Nanobody mutations against a DUF3088 domain-containing protein

The target is a DUF3088 domain-containing protein from Pseudodesulfovibrio.

Target sequence: MKDILFLLRGDFTKDTIGPFYCPDCIALEGILSYFPELREKINVVYVDYDQPRKALVDVLGEENQSCPALVLANPAQAGGLGITVKKSQFRSFLDDQKDILHYLHQIHGTSRAAS

Starting nanobody, numbered sequentially like the target: DVQLVESGGGLVQAGGSLRLSCAASGFTLSDYFMYWGRQAPGKGREWVSGIYPDEDKAAYASSVKGRFTISRDNAKNTLYLQMNNLKPEDTALYYCVKEDFEDDEDDYHKSLTLYWGQGTQVTVSS

Backbone model:
Amino acid sequence: MKDILFLLRGDFTKDTIGPFYCPDCIALEGILSYFPELREKINVVYVDYDQPRKALVDVLGEENQSCPALVLANPAQAGGLGITVKKSQFRSFLDDQKDILHYLHQIHGTSRAAS
Amino acid sequence: DVQLVESGGGLVQAGGSLRLSCAASGFTLSDYFMYWGRQAPGKGREWVSGIYPDEDKAAYASSVKGRFTISRDNAKNTLYLQMNNLKPEDTALYYCVKEDFEDDEDDYHKSLTLYWGQGTQVTVSS
Repeated sequence: MKDILFLLRGDFTKDTIGPFYCPDCIALEGILSYFPELREKINVVYVDYDQPRKALVDVLGEENQSCPALVLANPAQAGGLGITVKKSQFRSFLDDQKDILHYLHQIHGTSRAAS
Repeated sequence: DVQLVESGGGLVQAGGSLRLSCAASGFTLSDYFMYWGRQAPGKGREWVSGIYPDEDKAAYASSVKGRFTISRDNAKNTLYLQMNNLKPEDTALYYCVKEDFEDDEDDYHKSLTLYWGQGTQVTVSS
């Protein structure tokens, strides 16, 4: 079972105002562009901006609809990485863009952000 | 059309056994990751057990490991859950789920659709 990375589909409107993109998701799009093989190692799923975001609700519940979100197939792999693992009903997930990037670096060998 | 029809639930005494079935139509069950979930009254949904498409590998929630066995019959396009040594806390509506990852029209974006049936009620009395 692969991790699921939820991203907002780019170029959306909020209450007829726009177009916008999701600033936290764009960092993940950049990593996917730089490391395209990552798309074969995890499931990358896109959702539209408007809530309810059905795929997120079905997996994480109504209270956990933010993007980006990484749903962990094996939560033990996140142990000891200094990142915040959240729990929904029966799924563990990361909802902080920097934690997700750090996890991808540690588990899949993507580059880390220069500081 | 994708359909999932669960059956085999009922009332059973603690320590007893039930076998649930999920008859699938509109797709080949063995091509997808399939799982059983459950929802007890007043509680959220809980993942119970899943089975992988290619290798018949199974996974179990810790609360059911050693008591429940997931299987499938490809000729009947049917998923099963054998439940042994049932406990009152196993009382729930049980449902099977298909996870469907599809390429969107632009071939860049993927979407996820979950399909599930109406479920079958399992009630375990003490």

All structures and effects on binding described here are computed, and none has been tested experimentally.

What does Y108E+S111E do to the starting nanobody, the first baseline? Predicted binding is weaker. In CDR3, Y108 hydrogen-bonds to target E29, R39 and Y46, while S111 only grazes target V45 and Y46. The variant cannot be placed reliably, but losing the ring and bringing a negative charge near target E29 are plausible costs.

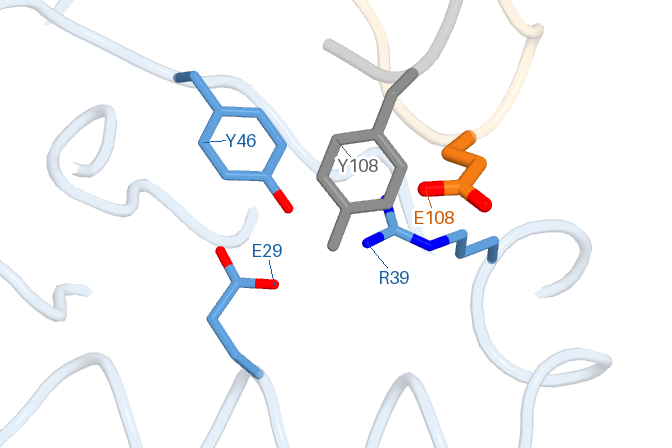
Y108E overlaid on the earlier pose near target E29, R39 and Y46, with the old side chain gray, the new one orange and target residues blue. In every panel, a dashed line is a polar contact in that particular model; only those that persist from model to model count as bonds in the text.

How does F33V+H109K compare? It is predicted to bind better and becomes the baseline. In CDR1, valine keeps little of phenylalanine's contact with target M1. In CDR3, lysine leaves target R9 but still rests against target Y46. Binder W47 now reaches target M1, and binder Y52 hydrogen-bonds to the backbone of target K2. The smaller residue 33 may let these neighbors approach, though either mutation could be responsible.

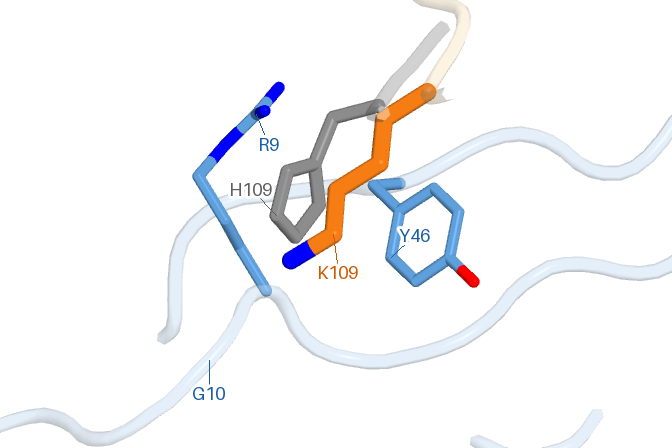
H109K with target R9, G10 and Y46.

What about S111T+L112A in CDR3? Predicted binding is much weaker, and the pose becomes uncertain. S111 has only glancing contacts, whereas L112 sits against F6 and V45 on the target's strands. Alanine probably leaves this hydrophobic patch poorly covered, although threonine may contribute to the loss.

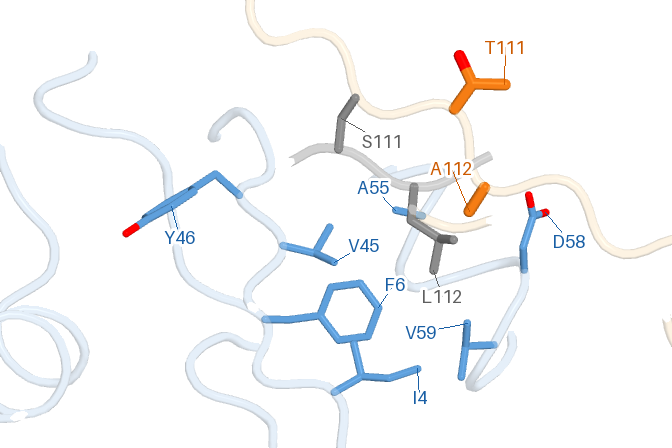
S111T+L112A with target I4, F6, V45, Y46, A55, D58 and V59.

How does Y35R+G50K fare? It is expected to reduce affinity sharply. Y35 in CDR1 lies against target M1 and F90, and G50 in CDR2 just brushes that methionine. No dependable pose emerges, but long, charged side chains seem ill suited to these nonpolar partners.

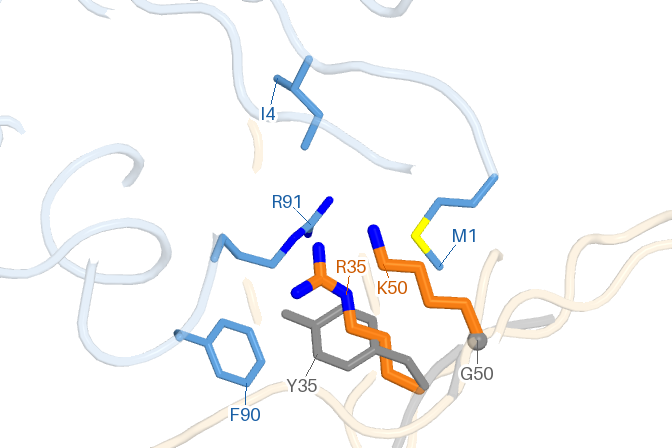
Y35R+G50K overlaid on the earlier pose near target M1, I4, F90 and R91.

What is the effect of S111R+L114R? This pair is predicted to be very harmful. L114 in CDR3 leans on the target helix at D58 and V59. Arginine could in principle pair with that aspartate, but no convincing complex forms. Binder position 111 lies near target R9, so charge repulsion there is one possible cause.

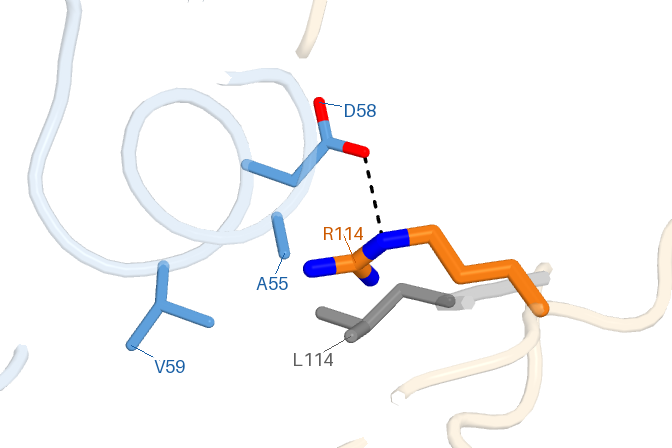
L114R with target A55, D58 and V59.

What happens with D104S+K109T in CDR3? The variant is predicted to bind far worse. Serine cannot maintain the salt bridge from D104 to target R9, and threonine replaces a flexible chain lying on target Y46 with a short, branched one. Without a trustworthy pose, the two effects cannot be separated.

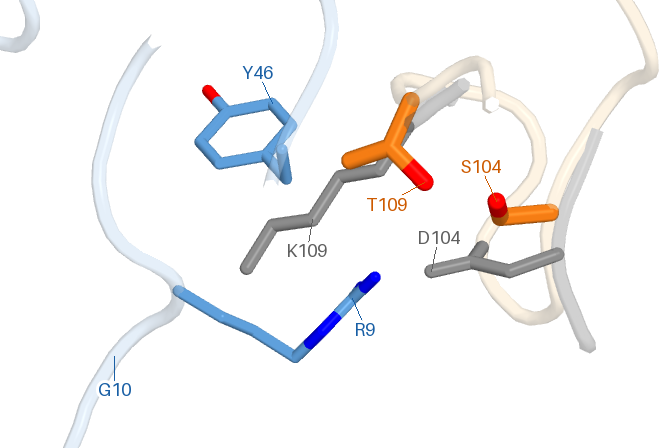
D104S+K109T with target R9, G10 and Y46.

Does A59S+Y108V make a difference? It is predicted to be harmless, with no clear gain, so the baseline stays. S59 in CDR2 adds a faint touch on target F90. Y108 hardly reaches target R39 in this baseline, while valine settles against it and hydrogen-bonds through its own backbone. The aromatic ring therefore appears dispensable here.

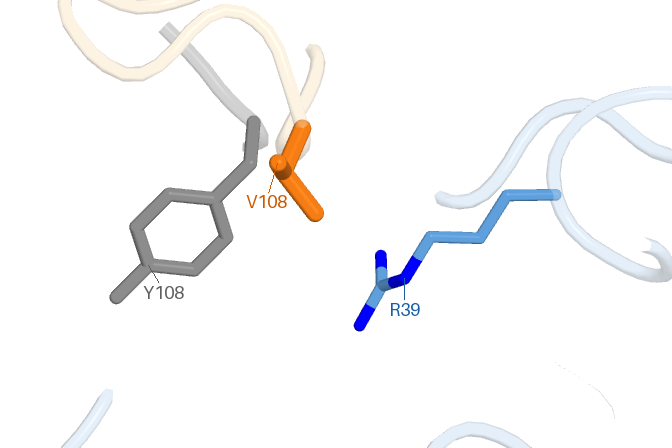
Y108V with target R39.

And Y52F+Y108R? Predicted binding is weaker. In CDR2, phenylalanine preserves Y52's packing on target M1, but the hydrogen bonds to the backbone of target M1 and K2 disappear, suggesting that the hydroxyl matters. R108, like the tyrosine before it, only skims target R39. Extra contacts from binder K110 to target N43, V44 and V45 do not make up the difference.

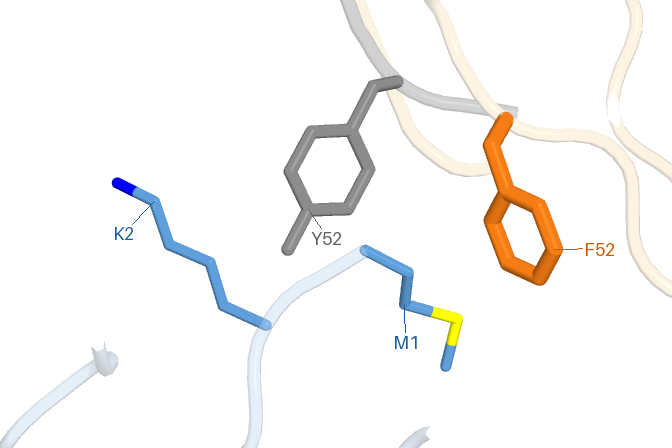
Y52F with target M1 and K2.

Where does K109V+L112Y lead? The nanobody is predicted to bind much worse, and its placement is unresolved. Valine replaces the lysine on target Y46, and tyrosine replaces the leucine on target F6 and V45. With both a smaller and a larger residue 112 now appearing in poor variants, leucine may be a close fit, though neither was tried alone.

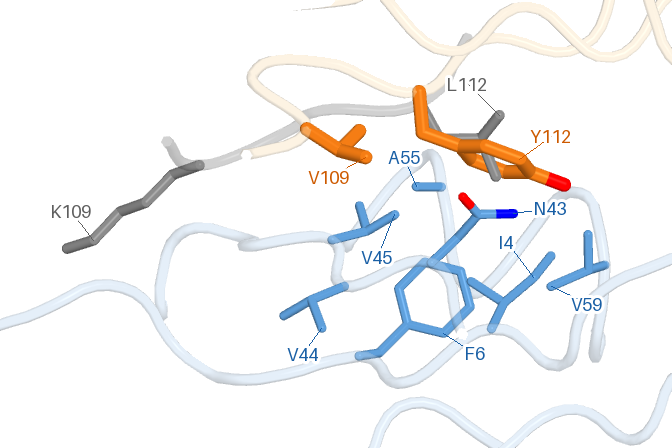
K109V+L112Y with target I4, F6, N43, V44, V45, A55 and V59.

What does Y35I+L114R do? It is expected to reduce affinity. Isoleucine gives up Y35's contacts with target M1 and F90. R114 still lies on target D58 and V59 and hydrogen-bonds to the D58 backbone, but binder R45 loses its own bond to that backbone. R114 also approaches target R91, so repulsion may add to the lost packing.

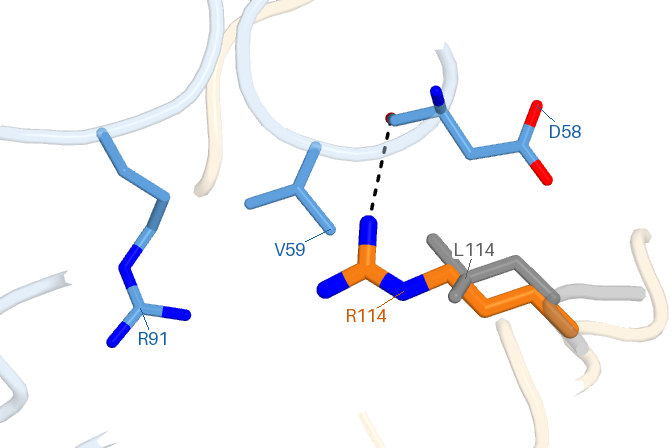
L114R with target D58, V59 and R91.

How does the baseline respond to K57E+L114M? The pair is expected to enhance affinity and is carried forward. Position 57 in CDR2 has no lasting target contact before or after, and methionine keeps leucine's contact with target D58 but not V59. The pose shifts, with binder W47 now hydrogen-bonding to the target D58 backbone and binder Y52 to target R91. The gain may come from this reseating, since the mutated residues' own contacts do not explain it.

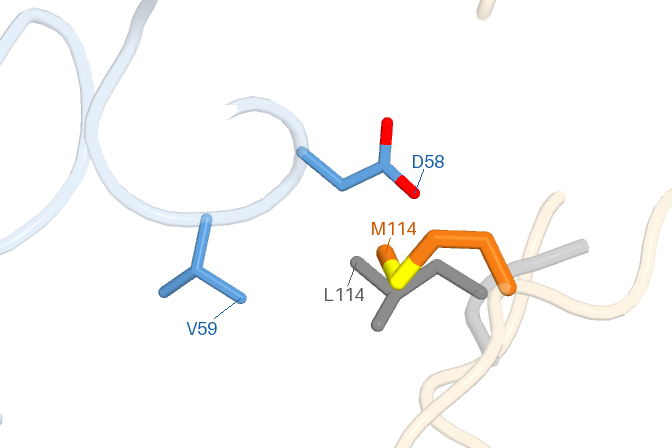
L114M with target D58 and V59.

What follows from V33F+K110Y? Predicted binding is far weaker, with no reliable pose. V33 touches target M1 and R91. K110 in CDR3 lies along target N43 and V45 and pairs its backbone with target V44 and Y46, much as adjacent strands do. The rings might disturb this particular arrangement, but the contacts do not establish a cause.

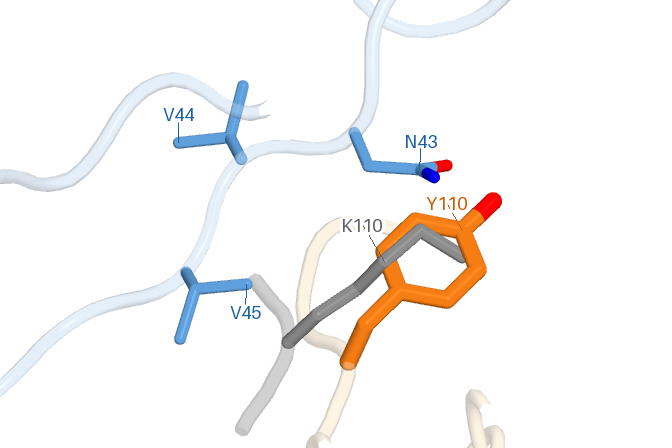
K110Y with target N43, V44 and V45.

What comes of L29F+K109S? It is predicted to bind far better and becomes the baseline. Neither residue at CDR1 position 29 holds a target contact, and serine touches target Y46 as lysine did. Elsewhere, binder Y52 gains packing on target F90 and a hydrogen bond to the target S92 backbone. Binder W47 trades target D58 for Q89, and binder K110 lets go of target V45 and Y46. The effect seems indirect, perhaps through loop shape, and cannot be assigned to either mutation.

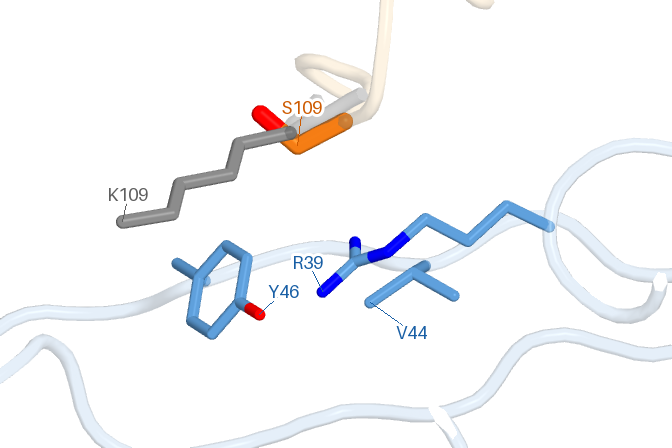
K109S with target R39, V44 and Y46.

How about Y52M+M114Y? This combination is predicted to be strongly harmful. Y52 packs against target P75, F90 and R91 and hydrogen-bonds to R91 and the S92 backbone, whereas methionine reaches only target M1. Binder V33 and W47 also lose contacts with that target loop. Since Y114 retains the contact with target D58, losing Y52 is the likelier cause.

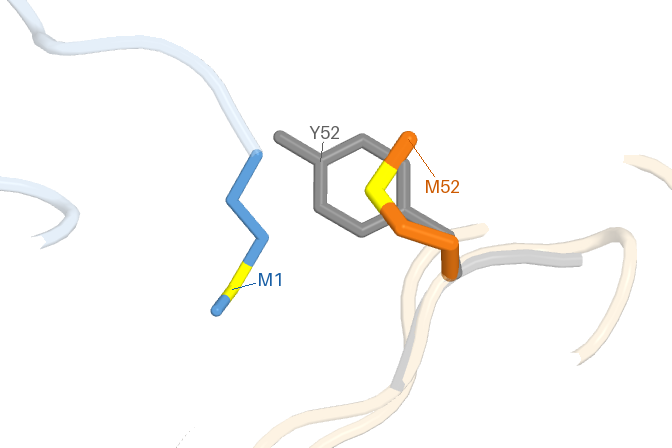
Y52M near target M1, with the old binder overlaid on the new pose.

What does V33F+K110Y do on the present baseline? This time, predicted binding is about the same, and the baseline is kept. F33 meets target M1, F90 and R91 as valine does. Y110 preserves the packing on target N43 and the backbone bond to target V44, which requires no lysine side chain. Binder D107 gains a salt bridge to target R9, perhaps offsetting binder Y52's lost contacts with target F90 and R91. A mutation's effect can thus depend on the surrounding design.

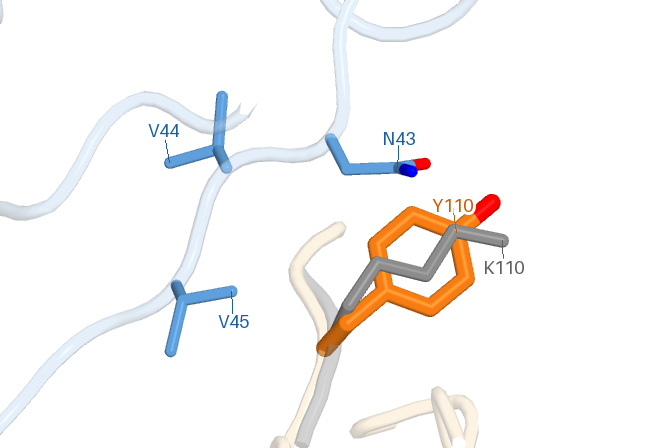
K110Y with target N43, V44 and V45.

And V33F+D104T? Affinity is expected to change little, so this pair is not adopted. F33 again keeps valine's target partners. D104 no longer has a steady target contact in this baseline, and threonine makes none, so there is no salt bridge to lose.

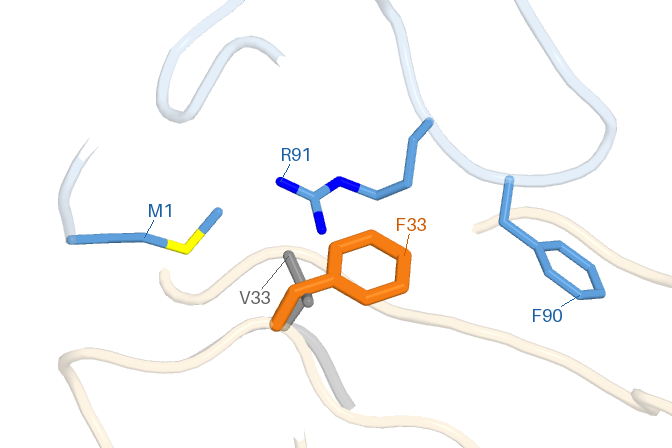
V33F with target M1, F90 and R91.

The best design carries L29F+F33V+K57E+H109S+L114M. It has a confidently modeled interface and is predicted to bind far better than the starting nanobody.

Its sequence: DVQLVESGGGLVQAGGSLRLSCAASGFTFSDYVMYWGRQAPGKGREWVSGIYPDEDEAAYASSVKGRFTISRDNAKNTLYLQMNNLKPEDTALYYCVKEDFEDDEDDYSKSLTMYWGQGTQVTVSS

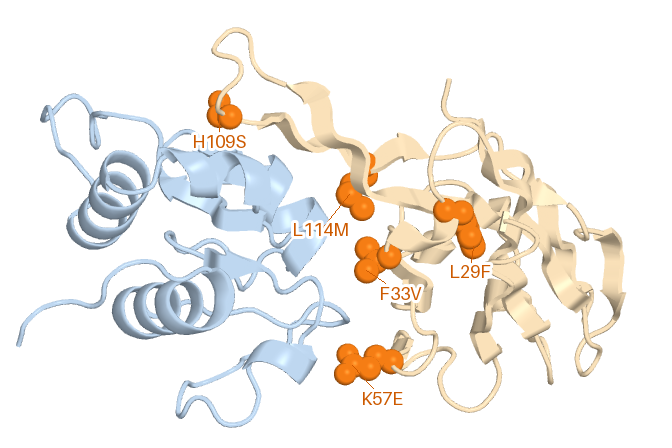
The final complex, with the target pale blue, the binder pale orange and side chains that differ from the start as orange spheres.

The predictions favor a binder that covers two areas of this target. At the loop spanning target Q89 to S92, they favor aromatic packing from binder Y35, W47 and Y52, with Y52 also supplying hydrogen bonds and binder E99 forming a salt bridge to target R91. Binder position 33 accepts valine or, in the final setting, phenylalanine. Along the target's strands, they favor hydrophobic F101 and L112 from the binder over target I4 and V45, backbone pairing from binder position 110 to target V44, and a small serine at binder position 109 beside target Y46. Flexible, uncharged methionine at binder position 114 suits the helix at target D58.

The predictions disfavor replacing binder Y35, Y52 or L112, placing charges at binder positions 50 or 111, and using arginine at 114 or threonine or valine at 109. Each of these cautions is tentative, because every mutation was tried as part of a pair.